Nanobody mutations against a Sebaldella cytoskeletal protein

The target is a polymer-forming cytoskeletal protein from Sebaldella: MGVFSKGNNMISETNITVISQNTELKGDIVTEGIIQIEGKIDGKVVSKDSVIIGTDGIVNGEIYSEEAVINGTLLGKVEATKVKIGERGKVNGTIISEVFAISEGGDFEGDKKMRIKKAESSYSDVSSELS

The starting nanobody, numbered sequentially along its chain, is: EVQLVESGGGLVRAGGSLRLSCAASLRTDDSFIYLSGWFRQDPGKEREFVAAIGRLGRSTSYPDSVKGRFTISKDNARNAVYLQMNNLKPEDTAVYYCAVKEYNVVTVKNYTYWGQGTQVTVSS

Computed backbone of the complex, before any changes:
Amino acid sequence: MGVFSKGNNMISETNITVISQNTELKGDIVTEGIIQIEGKIDGKVVSKDSVIIGTDGIVNGEIYSEEAVINGTLLGKVEATKVKIGERGKVNGTIISEVFAISEGGDFEGDKKMRIKKAESSYSDVSSELS
Amino acid sequence: EVQLVESGGGLVRAGGSLRLSCAASLRTDDSFIYLSGWFRQDPGKEREFVAAIGRLGRSTSYPDSVKGRFTISKDNARNAVYLQMNNLKPEDTAVYYCAVKEYNVVTVKNYTYWGQGTQVTVSS
Repeated sequence: MGVFSKGNNMISETNITVISQNTELKGDIVTEGIIQIEGKIDGKVVSKDSVIIGTDGIVNGEIYSEEAVINGTLLGKVEATKVKIGERGKVNGTIISEVFAISEGGDFEGDKKMRIKKAESSYSDVSSELS
Repeated sequence: EVQLVESGGGLVRAGGSLRLSCAASLRTDDSFIYLSGWFRQDPGKEREFVAAIGRLGRSTSYPDSVKGRFTISKDNARNAVYLQMNNLKPEDTAVYYCAVKEYNVVTVKNYTYWGQGTQVTVSS
């Protein structure tokens, strides 16, 4: 049985960062890969891939990504192509997205705004996200 | 747990083409495949990286030995990964393995799964 080699680190969107439970970060995070937040962040989280707020995670501030999954708490703003609020997710603030889904049990209080894309920018990334 | 089913191997003459397929099955909604790839191995040698593709399908990676000839792609709706192999050479002869990395957002753990392999033979 072989082991999947570290060749995968040459694909930046595949790196996974985890902010553990009982960790508090005040500041900004910029990553090219997936970030999962189980702790508390007071600041801005930017990802070229996905931001996942775990069930115990809390973000007070802003999220910018291609996709955002809110299974914990967001106080502030999220802007992403696709935003999903899970059954235990809570968002208080602003959601800016092209696609929005909220599971039964999810909680959203605030403003939902449609993300308006220029024609040129909308075509090149959509096929990747849909497949 | 992820199960992988590979297909598309076989015998082809040098200069020909083959397309490998790998279908993955996931048993839970709490996880996803975040990295998929192809590896190959000759008997008695170390397994060689051939191609990788990220979750969104926008990033790919290839070693110089296959760059320009091989193309990896994926269909996320079917959880399937493909390797198009063009301009095949005898040195491409190997058992080709599909591999994926699964990430579970609840347990915050990842695992690597490997297929059983499919033989590709390129004759001169």

Every structure and outcome here comes from prediction, with no affinity ever measured.

The first mutant carries I53V in CDR2, where the binder's Ile53 only grazes target Ile11. Given this mutation, the binder is predicted to bind about as well as before. The pose shifts and valine grazes the same residue, so the missing carbon seems to matter little. The starting design remains the incumbent, the best so far.

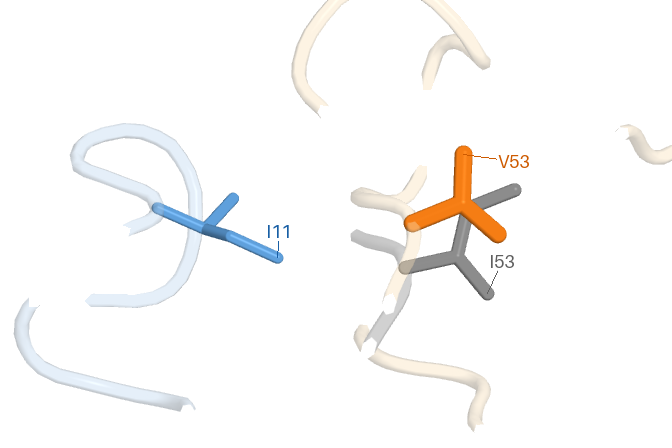
I53V beside target Ile11, with the old side chain gray, the new one orange and target residues blue. These views use one predicted model apiece and draw its polar contacts as dashes; the description keeps to bonds found in a majority of the models.

Next come F32Y in CDR1 and Y103S in CDR3. Binder Phe32 rests against target Ile34 and Ile52, while binder Tyr103 lies on target Ile16 and Gln36 and hydrogen-bonds to the latter. With both changes, the binder is predicted to bind far less readily, and no reliable pose emerges. Either a hydroxyl near the isoleucines or the loss of the ring at 103 could be responsible.

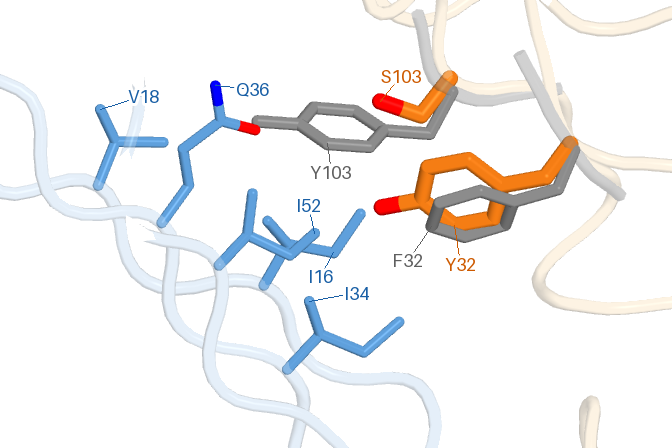
F32Y and Y103S laid onto the incumbent's pose, with target Ile16, Val18, Ile34, Gln36 and Ile52.

F32I revisits the ring on target Ile34 and Ile52, alongside T112V at a CDR3 position with no lasting target contact. The pair leaves the nanobody an about equally good binder in the model. Ile32 only brushes the isoleucines, Val112 stays out of contact, and framework Phe39 picks up target Val3. Close aromatic packing at 32 appears dispensable, but the incumbent stays.

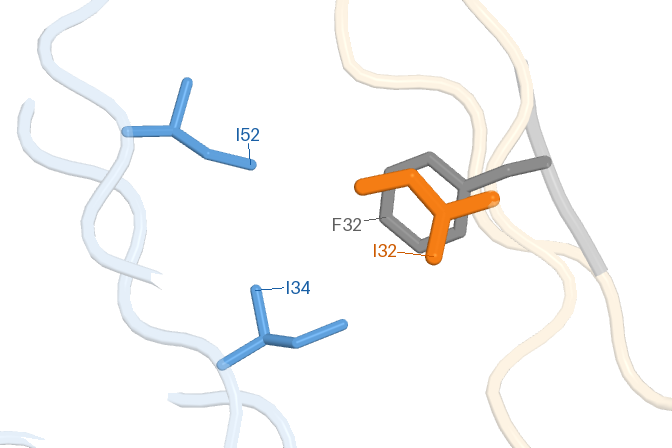
F32I with target Ile34 and Ile52.

G54V adds a side chain in CDR2, where glycine skims target Ile11, Glu13 and Thr14. If the binder receives it, it is predicted to bind better. Val54 settles against target Ile11; the binder's Phe39 also gains target Val3, and its Tyr103 gains target Ile34 and Ile52. Valine may bury nonpolar surface or stiffen the loop. G54V is carried forward in the new incumbent.

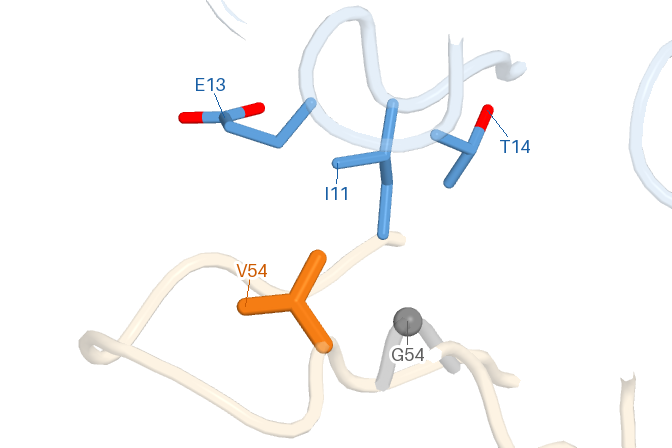
G54V with target Ile11, Glu13 and Thr14.

Y34V and V108S follow. In CDR1, Tyr34 covers target Thr14, Ile16 and Ile34; in CDR3, Val108 meets target Val18 and Gln36. So altered, the binder is expected to bind much less readily, and the model cannot place it with confidence. Both mutations remove nonpolar surface from the interface, so either could account for the drop.

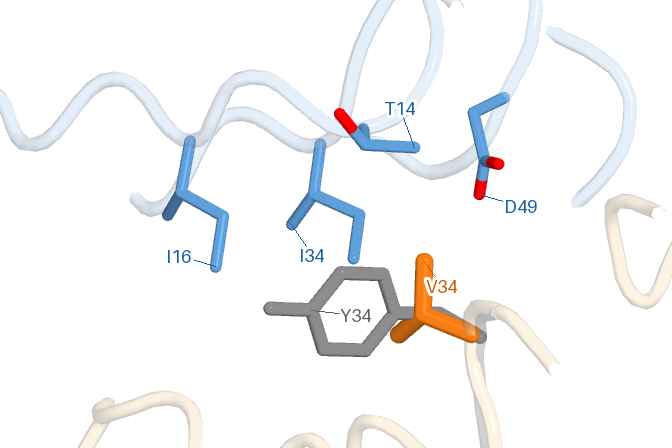
Y34V laid onto the incumbent's pose, with target Thr14, Ile16, Ile34 and Asp49.

L35F and Y103W enlarge two side chains. CDR1's Leu35 touches target Phe4 and Thr14, and Tyr103 spans target Ile16, Ile34, Gln36 and Ile52, hydrogen-bonding to Gln36. Together they make a stronger predicted binder. Phe35 lies against target Ser12 and Glu13. Trp103 trades target Ile34 and Ile52 for Val18, keeping Ile16 and the hydrogen bond, as suits a broad ring with its own donor.

Elsewhere, binder Lys101 and Val108 gain packing against target Glu13 and Glu38, respectively. Binder Val54 and Ser61 loosen from target Ile11, and binder Asn110 from target Ile16. The larger rings may seat the binder better, though neither can be credited alone. Both enter the incumbent.

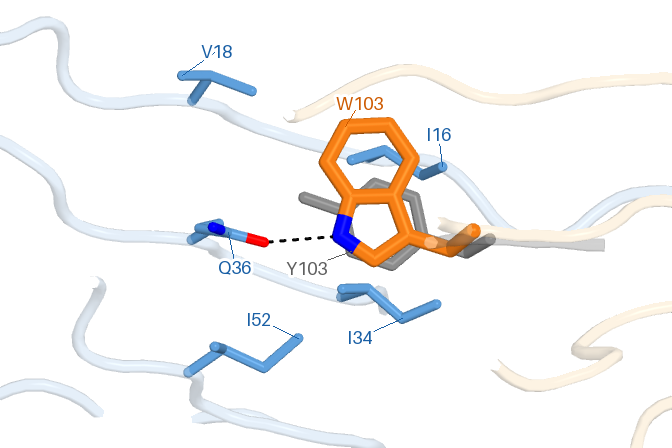
Y103W with target Ile16, Val18, Ile34, Gln36 and Ile52.

K101L and V106D both fall in CDR3. Lys101 lies along target Phe4 and Glu13 and forms a salt bridge with the glutamate, while Val106 has no regular partner. Given these mutations, the binder is expected to bind far worse. Leu101 keeps Phe4 but loses Glu13, and Asp106 finds no steady contact. The pose moves, parting binder Phe35 from target Ser12 and binder Val108 from target Glu38. The lost charge pair is a plausible cause, though the aspartate may contribute.

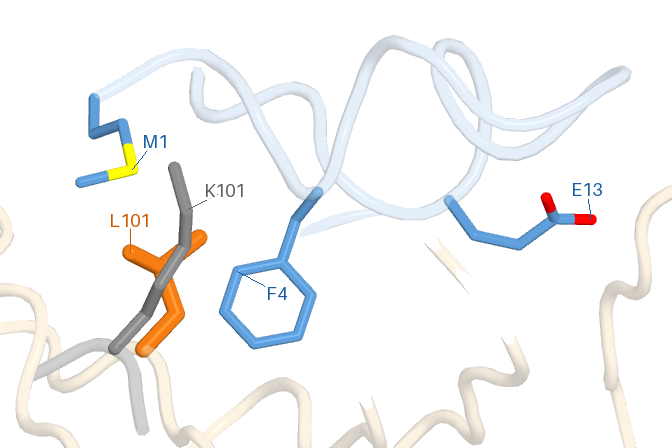
K101L with target Met1, Phe4 and Glu13.

K101A shortens the same lysine on target Phe4 and Glu13, and T112V again changes a threonine without steady contacts. The binder is now predicted to bind far less readily, with no dependable pose. T112V was tolerated alongside F32I, so suspicion falls on the alanine, which lacks both reach and charge.

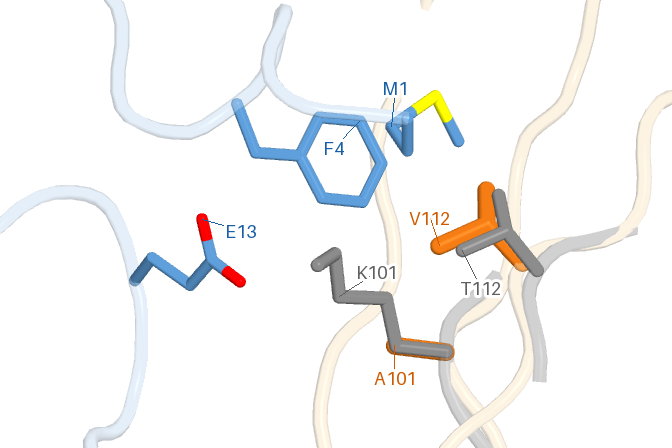
K101A and T112V laid onto the incumbent's pose, with target Met1, Phe4 and Glu13.

S61F puts a ring in CDR2 where serine lightly touches target Ile11 and Ser12. It leaves a much weaker binder in the prediction. Phe61 merely brushes target Met10 and Ile11, the pose shifts, and binder Phe35 loses target Ser12. The bulk probably disturbs the fit without earning useful packing.

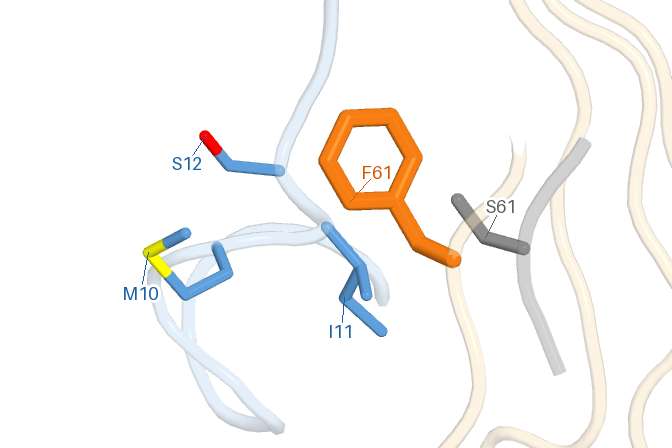
S61F with target Met10, Ile11 and Ser12.

R55E and S61P also lie in CDR2. Arg55 hydrogen-bonds to target Ser50 and pairs with target Glu67, while Ser61 sits at the edge of target Ile11 and Ser12. With these, the binder is predicted to bind far worse, and its placement becomes uncertain. A glutamate facing target Glu67 and nearby Asp49 should be repelled, but proline could also distort the backbone.

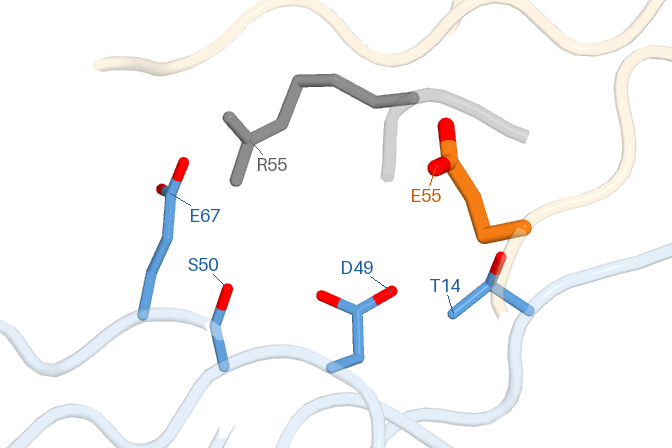
R55E laid onto the incumbent's pose, with target Thr14, Asp49, Ser50 and Glu67.

F35G and K101G remove the ring against target Ser12 and Glu13 and the lysine against target Phe4 and Glu13. Thus changed, the binder is expected to bind much less readily, and no convincing complex forms. Stripping both partners of Glu13 probably empties this patch, and the glycines may loosen their loops.

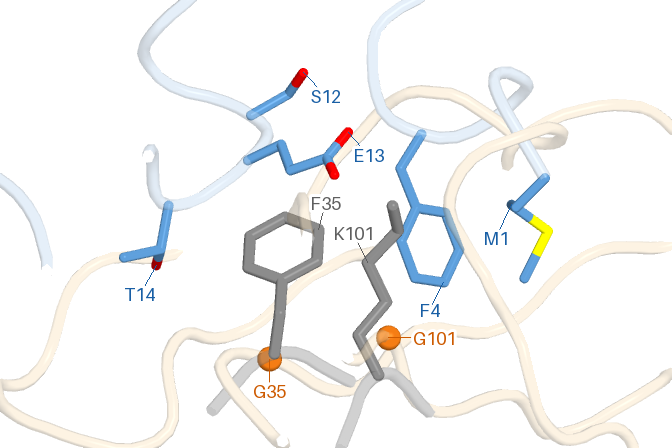
F35G and K101G laid onto the incumbent's pose, with target Met1, Phe4, Ser12, Glu13 and Thr14.

S61E and W103I replace the serine near target Ile11 and Ser12 and the tryptophan on target Ile16, Val18 and Gln36. They leave a far weaker predicted binder without a trustworthy pose. Isoleucine offers neither a flat ring nor a side-chain hydrogen bond to Gln36, but added bulk and charge at 61 could hurt as well.

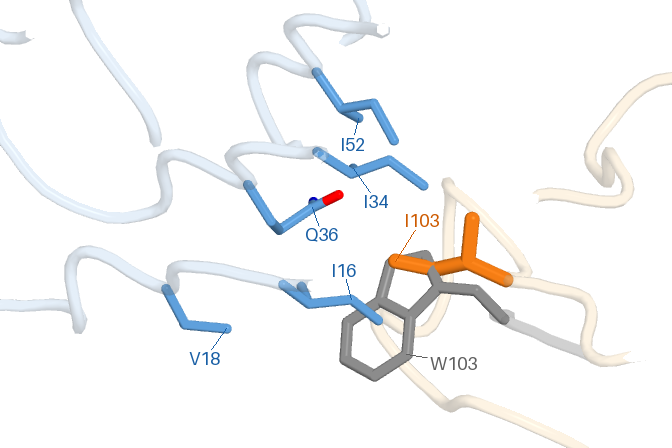
W103I with target Ile16, Val18, Ile34, Gln36 and Ile52.

Y34F takes the hydroxyl off the ring covering target Thr14, Ile16 and Ile34. It comes with V105H in CDR3, where valine touches target Ile52 and makes a backbone hydrogen bond to target Gln36. Given both, the binder is expected to bind worse. The pose shifts, yet those contacts survive, His105 adds a hydrogen bond to target Asn71, and binder Arg55 gains a salt bridge to target Asp49. The contacts do not explain the decline.

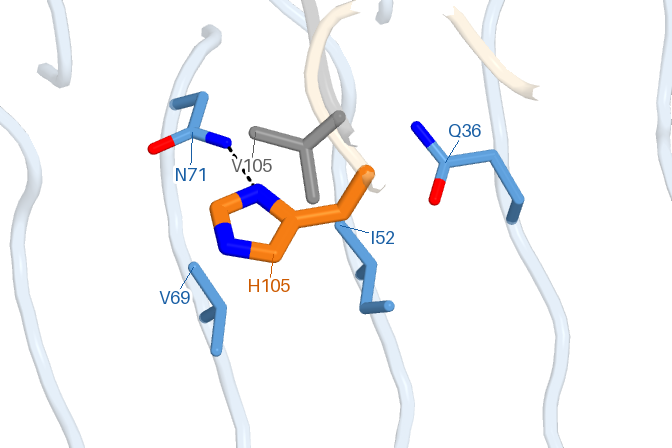
V105H with target Gln36, Ile52, Val69 and Asn71.

K101G now comes alone, removing the lysine that lies on target Phe4 and pairs with target Glu13. The binder is predicted to bind far less readily, and its pose is no longer well defined. This one change suffices. Together with the leucine and alanine mutants, it suggests that position 101 needs both a long side chain and a positive tip.

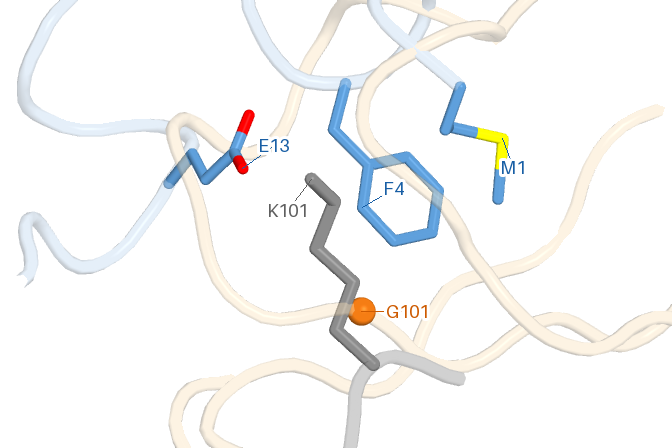
K101G laid onto the incumbent's pose, with target Met1, Phe4 and Glu13.

R58I in CDR2 and V100T in CDR3 change residues with no persistent target contact in the incumbent. They leave a much weaker binder in the model. Neither new residue gains a steady partner. Binder Arg55 picks up target Asp49, while binder Phe35 and Lys101 lose their packing against target Glu13. The effect looks indirect, perhaps acting through loop shape.

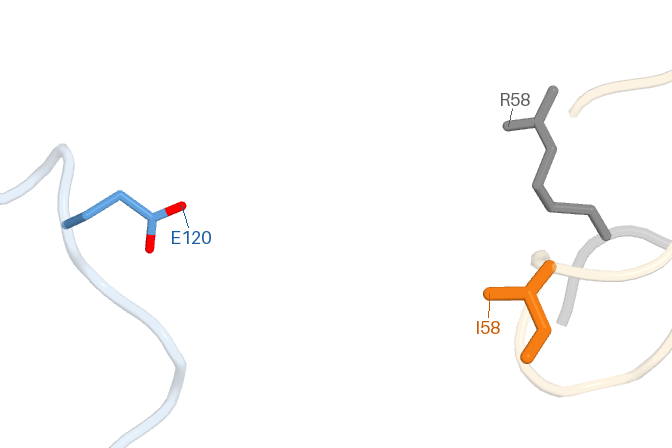
R58I with target Glu120.

S59A and S61G trim two CDR2 serines, the first without a steady contact and the second just reaching target Ile11 and Ser12. If the binder takes both, it is predicted to bind better. Ala59 nestles against target Ile11, Gly61 grazes it, and binder Tyr34 now touches and hydrogen-bonds to target Glu13. Smaller, less polar residues may let this target loop settle closer, though their separate effects are unknown. Both join the incumbent.

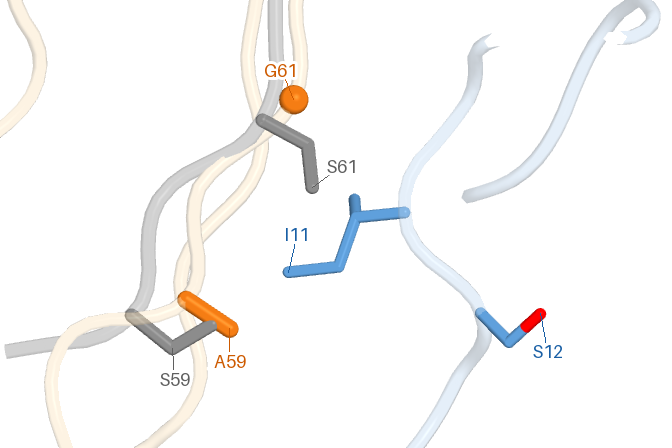
S59A and S61G with target Ile11 and Ser12.

V54Q and R55L alter the valine that lightly touches target Ile11 and Thr14 and the arginine paired with target Glu67. With them, the binder is expected to bind far less readily, and no credible pose results. Leucine cannot keep the salt bridge, and glutamine may be too long or polar at 54; either could be the cause.

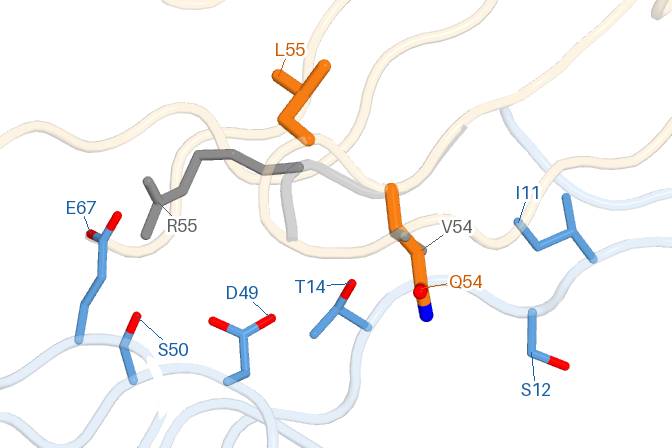
V54Q and R55L laid onto the incumbent's pose, with target Ile11, Ser12, Thr14, Asp49, Ser50 and Glu67.

The best design overall carries L35F, G54V, S59A, S61G and Y103W, and is predicted to bind far better than the start, with a confidently modelled interface. Its sequence is: EVQLVESGGGLVRAGGSLRLSCAASLRTDDSFIYFSGWFRQDPGKEREFVAAIVRLGRATGYPDSVKGRFTISKDNARNAVYLQMNNLKPEDTAVYYCAVKEWNVVTVKNYTYWGQGTQVTVSS

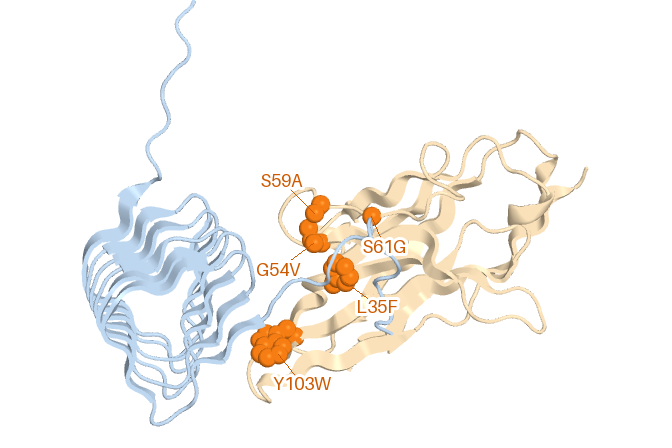
The final complex, with the target pale blue, the binder pale orange and side chains that differ from the start as orange spheres.

Against this target, the predictions favor broad nonpolar cover of the strands. Binder Tyr34 and Trp103 lie over target Ile16 and its neighbors, with hydrogen bonds to target Glu13 and Gln36, respectively. Binder Val105 and Val108 extend the cover to target Ile52 and Val18, while position 32 appears to accept isoleucine as well as phenylalanine. Near the target's N-terminus, binder Phe35, Phe39, Phe49 and Ala99 gather around target Phe4.

The predictions also favor positive side chains facing the target's glutamates: binder Lys101 at Glu13, the best-supported requirement, and binder Arg55 at Glu67, tested only in paired mutations. Beside target Ile11, they favor compact residues, with valine at binder position 54, alanine at 59 and glycine at 61. They argue against bulk at 61, removing either positive charge, shrinking the rings at 34, 35 and 103 (seen only in pairs), and assuming that a residue without target contacts is free to change.